Engineer: The surface this antibody Fv covers is a stretch of strands and adjoining loops, dotted with aspartates, on a GIN domain-containing protein from Xanthomonadaceae.

The target is: LVGSGDLKAREVHGAAEVAKVQSGEIKLHGVAGNIKIGTIGSGDVDIRDVQGNVNVESVASGALNVRKVRGDLSVAHKGSGDIDVSEVSGSTRVPTDK

The starting design is: VH: QVQLVQSGAEVKKPGASVKVSCKASGYTFIYSNMHWVRQAPGQGLEWIGKIWNRSGETHFNQKFEDRATLTVDRSTSTVYMELSSLRSEDTAVYYCAKRDTGALAYWGQGTTVTVSS VL: DIQMTQSPSSLSASVGDRVTITCRTSGNVHSKLAWYQQKPGKAPKLLIYNANTLQDAVPSRFSGSGSGTDYTLTISSLQPEDFATYYCQHYQNHPFTFGGGTKVEIK

Predicted starting complex, target first:
């Protein structure tokens, strides 16, 4: 999946990939594979119930909510936006000030 | 169950500081943000700012940036909001709140701060 | 900063009435808009988020609509327990801002 705008998906049997989320809303609930998201601008991303890993390159001013991930979660960069993560079975790597 | 429990009411004189606590439970505190909102008597709601509990990074409404301080004690899952150089117009109920799915879904019970001579 | 203009500032209605409250924003908030109910002495309670999504356990008589800069909260059949003040709030960017509130009184 590549682009911007709104996307709602439930019970995805494979992987999901979104290059950029500008100001829209992305909901990915029930994903069997891995999730990759490039850049979250001012938009909101809600991810729940993932069997694989979740990787997000950056969150600018928008919001990232992630729950119930069986694999690992990583977020490489964070601007002023909110990150809220819970119930990750693997490792969680999120930005700090340093 | 997410719970946010705030410290008790405060009465302060102009020029003093106040520090309000918000103790969180029922979720993964260190991977979440805490927001602060106030409400003067008979008035609407005003967003003060937020803190990223993992790092202590803050963002403020410009109105409060030079007087407000947010800090976190991760060992007790507690966020503190301090407002300095108090004025009578700072009399308000101060709330901590947690975002869920975009909006502020969980709120503390509020802490009344009264600033009077 | 995005300014939020709610109207009306107050209204009175009878049980069973349809009530509509509007919130106009000074800039596009891209449906990053919430509605809260607040009763005296209580913290605000989230009703609607993302403009039109009902929060868990909120009665279905509440609904939200709108996009861009114009948003509406509707109570389809007003109940006695709906006496409260209602606030819109955007979370598109910092600072988050709230509307001035709409006080709903039941006759």

Analyst: Every structure and outcome here comes from prediction, with no affinity measured. Numbering is sequential along each chain, and the template is the best design so far.

Engineer: Is light-chain Q92Y an improvement over the starting template?

Analyst: No, it is a large predicted step backward. The glutamine hydrogen-bonds to target S42, which a bulky tyrosine may be unable to do. The variant has no reliable placement, so that is an inference.

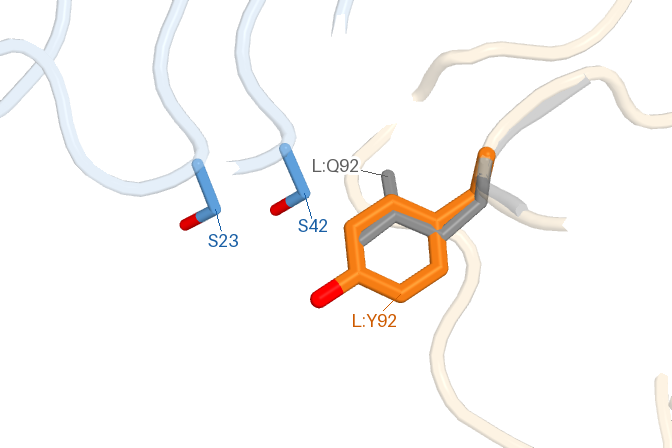
Light-chain Q92Y overlaid on the earlier pose, with the old side chain gray, the new orange, and target S23 and S42 blue. The close-ups each come from a single predicted structure, whose polar contacts are dashed; the discussion ignores those that don't recur across predictions.

Engineer: Is heavy-chain S32A bad news for binding?

Analyst: Yes, predicted binding suffers badly. Alanine lacks the hydroxyl that hydrogen-bonds to target D84. That loss may be the cause, though the new contacts are uncertain.

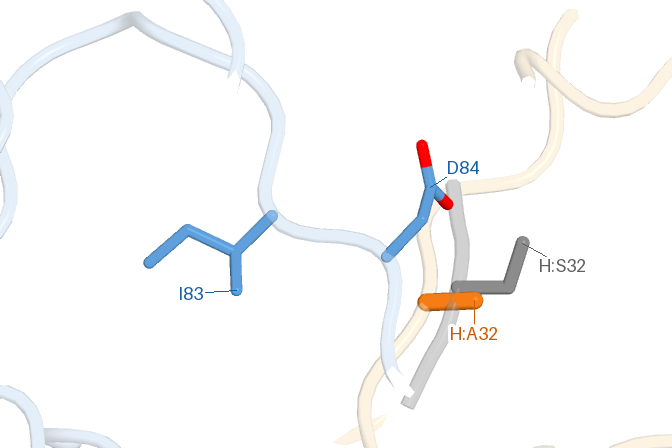
Heavy-chain S32A beside target I83 and D84.

Engineer: Would binding suffer with heavy-chain D100P?

Analyst: No, it is expected to hold steady. The CDR-H3 aspartate only grazes target R67, while proline rests against target N65 and D84. Light-chain contacts with target S23, S42 and D44 are lost, perhaps cancelling the gain. The template stays.

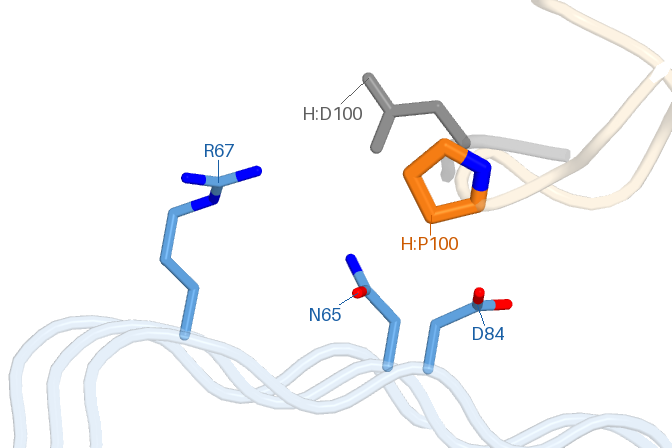
Heavy-chain D100P with target N65, R67 and D84.

Engineer: Do heavy-chain N33M, S55Q and R99I together bind better or worse?

Analyst: Far worse in the prediction, with no dependable pose. In the template, heavy-chain N33 hydrogen-bonds to the backbone of target I83, heavy-chain S55 touches target T96 and D97, and heavy-chain R99 forms a salt bridge with target D82. Hydrophobic replacements probably suit those polar bonds poorly, but no single mutation can be blamed.

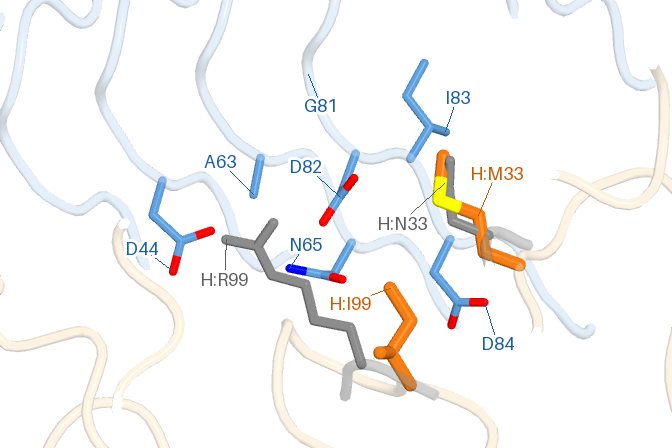
Heavy-chain N33M and R99I near target D44, D82, I83 and D84.

Engineer: Are heavy-chain R54N, E57V and T101N an improvement or a regression?

Analyst: A large predicted regression, leaving the pose unresolved. The arginine lies against target V94 and T96, the glutamate pairs with target K78, and the threonine skims target D46, R48 and N65. Valine cannot keep the charge pair, which is one possible cause.

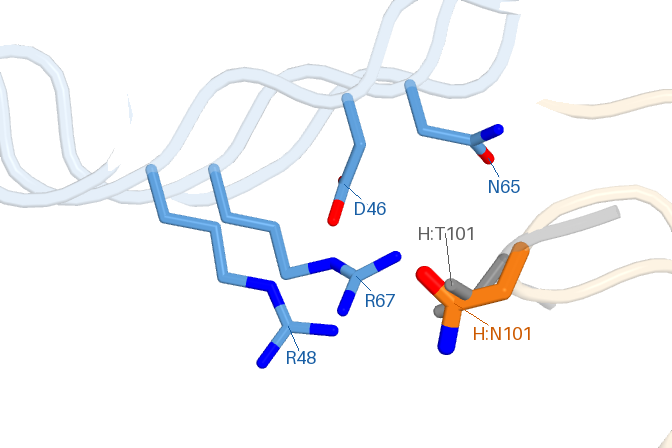
Heavy-chain T101N overlaid on the earlier pose, with target D46, R48, N65 and R67.

Engineer: Could heavy-chain S55N give a tighter hold?

Analyst: Yes, the modelled hold is tighter. Serine simply touches target T96 and D97, whereas the longer amide hydrogen-bonds to the backbone of target T96, plausibly anchoring CDR-H2. Heavy-chain N33 gains a backbone hydrogen bond to target D84, and light-chain K32 a salt bridge to target D44. Some contacts go, including heavy-chain K98's bridge to target D84. This becomes the template.

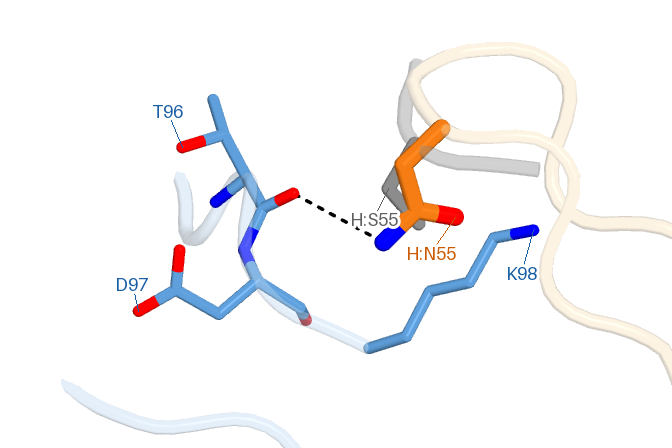
Heavy-chain S55N beside target T96, D97 and K98.

Engineer: Does heavy-chain Y31I improve on it?

Analyst: No, predicted binding falls sharply. The tyrosine sits against target V85, T92 and V94, and its backbone hydrogen-bonds to that of target V85. The smaller isoleucine may fill this patch less well in this template, but no trustworthy pose confirms that.

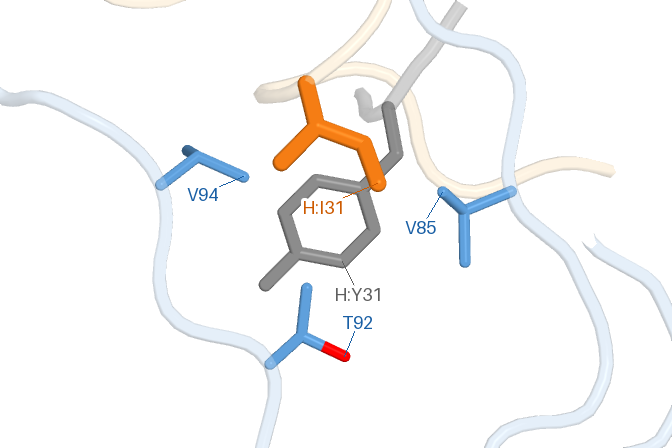
Heavy-chain Y31I with target V85, T92 and V94.

Engineer: Are heavy-chain S32Y and D100N, plus light-chain H30Y, bad news?

Analyst: Yes, computed binding suffers greatly, and the placement is uncertain. The mutations remove the serine bonded to target D84, the histidine against target S23, and an aspartate that now pairs with target R48 despite sitting near the like-charged target D46. Crowding or the lost charge could each contribute.

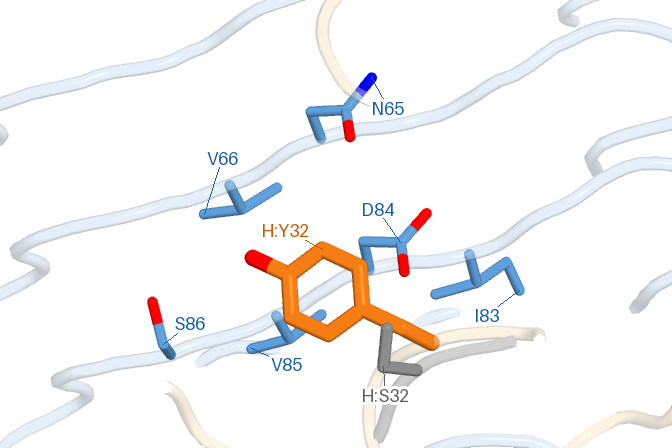
Heavy-chain S32Y overlaid on the earlier pose, near target N65, D84 and V85.

Engineer: Would binding suffer with light-chain Q92Y on this template?

Analyst: Yes, it is predicted to suffer. Here the glutamine only brushes target S42 and S61. Tyrosine leans on target S42, and heavy-chain K98 regains its bridge to target D84, so the contacts don't explain the drop.

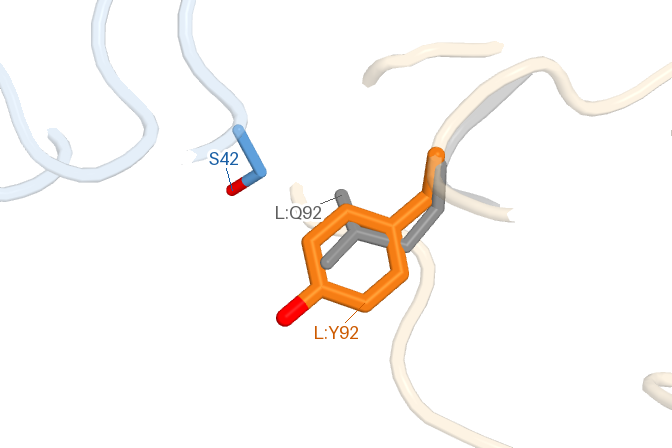
Light-chain Q92Y beside target S42.

Engineer: Does heavy-chain Y31R bind better or worse?

Analyst: Much worse, as modelled, with no settled pose. The aromatic ring covers the largely nonpolar patch of target V85, T92 and V94, where a charged side chain is probably costly to bury.

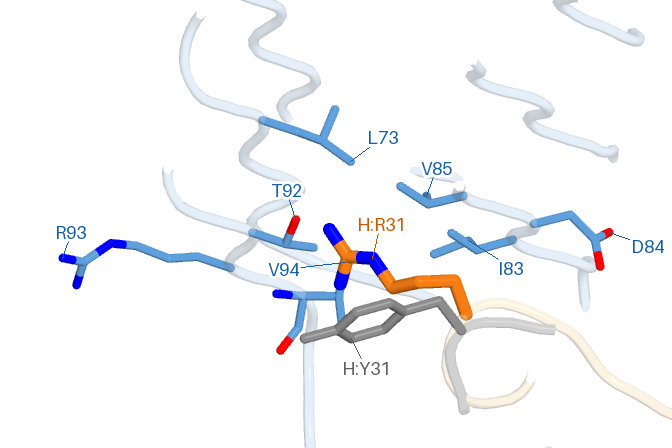
Heavy-chain Y31R overlaid on the earlier pose, near target V85, T92, R93 and V94.

Engineer: Heavy-chain Y31I, R54P and T101P together: improvement or regression?

Analyst: A predicted improvement, and all three enter the template. Isoleucine keeps the tyrosine's packing partners and backbone bond. Heavy-chain P54 gives up the arginine's contact with target V94 and just grazes target T96, while heavy-chain P101 meets target D44 and N65 instead of D46. At target D84, heavy-chain K98's bridge returns and heavy-chain S32's hydrogen bond goes. Since isoleucine alone fares badly, context matters, perhaps through proline stiffening a loop.

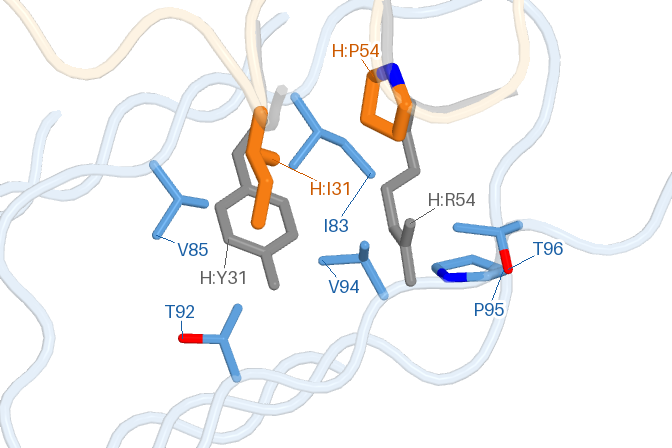
Heavy-chain Y31I and R54P with target V85, T92, V94 and T96.

Engineer: Could heavy-chain T28D and I31Y, with light-chain Q92Y, tighten the hold?

Analyst: No, the predicted hold stays similar, and the template stands. Aspartate keeps the contact with target S86 and adds a hydrogen bond to the backbone of target E87. Heavy-chain Y31 matches the isoleucine's contacts. Light-chain Y92 touches target S42 without the former hydrogen bond, and heavy-chain K98 loses its bridge, so gains and losses may balance.

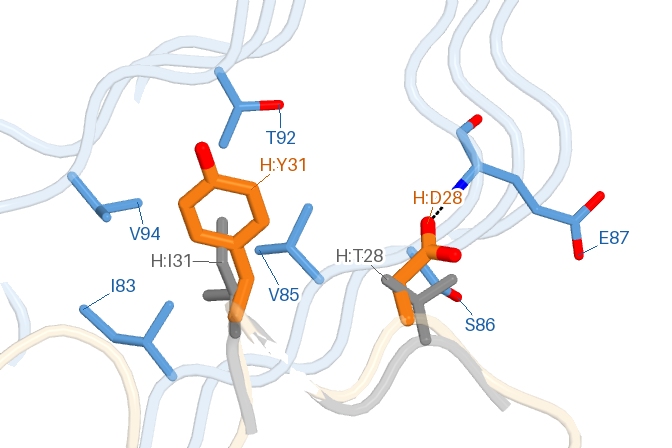
Heavy-chain I31Y and T28D near target V85, S86, E87 and V94.

Engineer: Is heavy-chain P101G an improvement?

Analyst: No, it is a big step backward in the prediction. Proline nestles against target D44 and N65, while glycine hardly reaches the latter. Contacts shift elsewhere too, and heavy-chain E57 loses its bridge to target K78. The ring likely supplies both packing and rigidity.

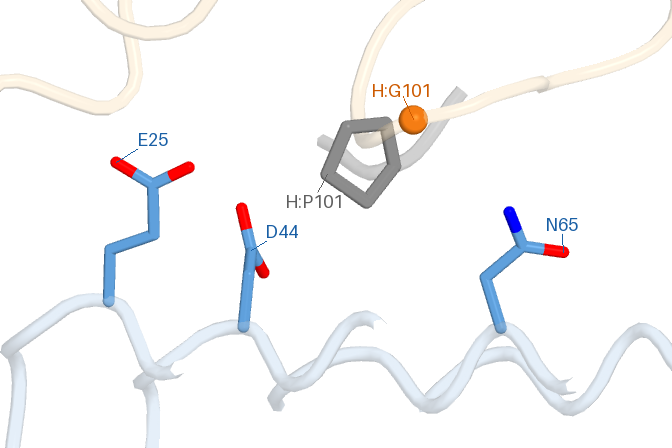
Heavy-chain P101G with target E25, D44 and N65.

Engineer: Is heavy-chain D100F bad news?

Analyst: Yes, modelled binding weakens. Phenylalanine lies against target R48 and N65 but forfeits the salt bridge to that arginine. Proline is tolerated here in an earlier template, so bulk or context may matter alongside charge.

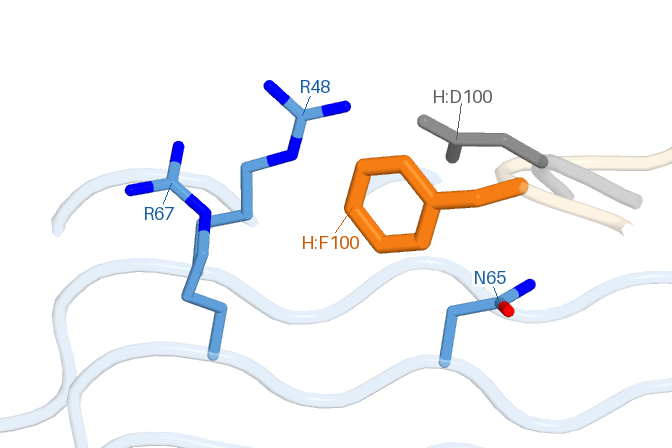
Heavy-chain D100F with target R48, N65 and R67.

Engineer: Does heavy-chain T28N bind better or worse?

Analyst: Neither, it is predicted to be about the same. Both side chains touch target S86. Asparagine adds a hydrogen bond to the backbone of target V85, which may merely replace one with water. The template keeps threonine.

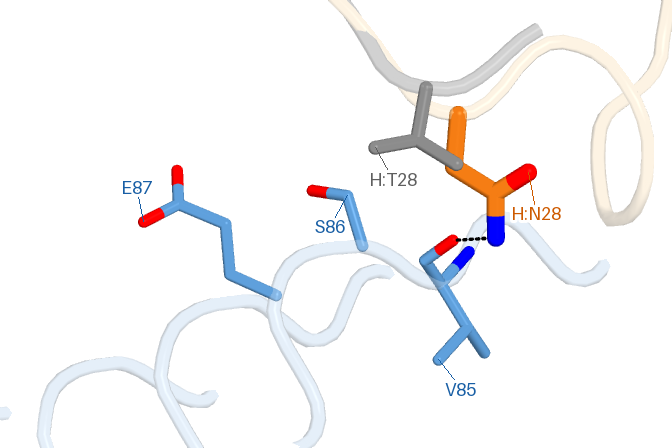
Heavy-chain T28N beside target V85, S86 and E87.

Engineer: Is heavy-chain N53S an improvement or a regression?

Analyst: A computed improvement, and it is carried forward. Neither residue contacts the target consistently, and heavy-chain I31 loses its contact with target T92, so the contacts leave the gain unexplained.

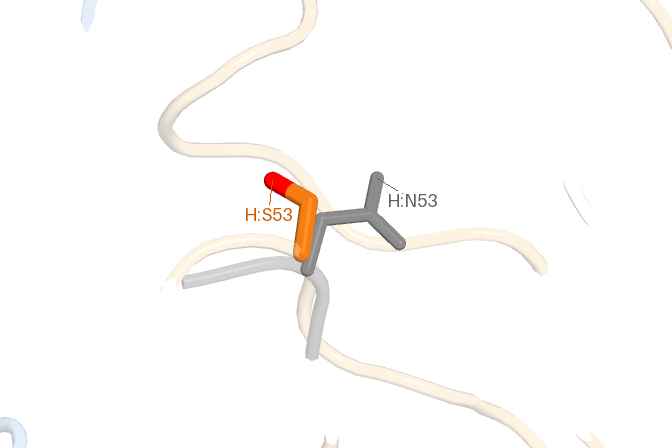
Heavy-chain N53S, with no target residue close enough to draw.

Engineer: Which design comes out best overall?

Analyst: The one carrying heavy-chain Y31I, N53S, R54P, S55N and T101P. It is predicted to bind far better than the start, with a confidently modelled interface.

Its sequence is: VH: QVQLVQSGAEVKKPGASVKVSCKASGYTFIISNMHWVRQAPGQGLEWIGKIWSPNGETHFNQKFEDRATLTVDRSTSTVYMELSSLRSEDTAVYYCAKRDPGALAYWGQGTTVTVSS VL: DIQMTQSPSSLSASVGDRVTITCRTSGNVHSKLAWYQQKPGKAPKLLIYNANTLQDAVPSRFSGSGSGTDYTLTISSLQPEDFATYYCQHYQNHPFTFGGGTKVEIK

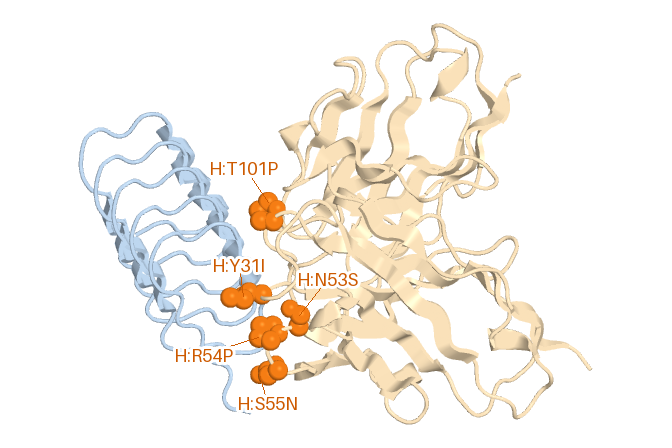
The final complex, with the target pale blue, the binder pale orange, and side chains that differ from the start as orange spheres.

Engineer: What does this target want from a binder?

Analyst: The predictions favor positive charges and hydrogen-bond donors facing its aspartates. Heavy-chain H35, K50 and R99 meet target D82, heavy-chain N33 and K98 meet target D84, and light-chain K32 joins heavy-chain R99 at target D44. Acidic heavy-chain E57 and D100 answer target K78 and R48.

They also favor hydrophobic cover around target I83, V85 and V94, supplied by heavy-chain W52 and by tyrosine or, in a suitable context, isoleucine at heavy-chain 31. Asparagine at heavy-chain 55 reaches the target backbone, proline at heavy-chain 101 fits against target D44 and N65, and serine is preferred at heavy-chain 53.

As single mutations, they disfavor arginine at heavy-chain 31, alanine at heavy-chain 32, phenylalanine at heavy-chain 100, glycine at heavy-chain 101 and tyrosine at light-chain 92.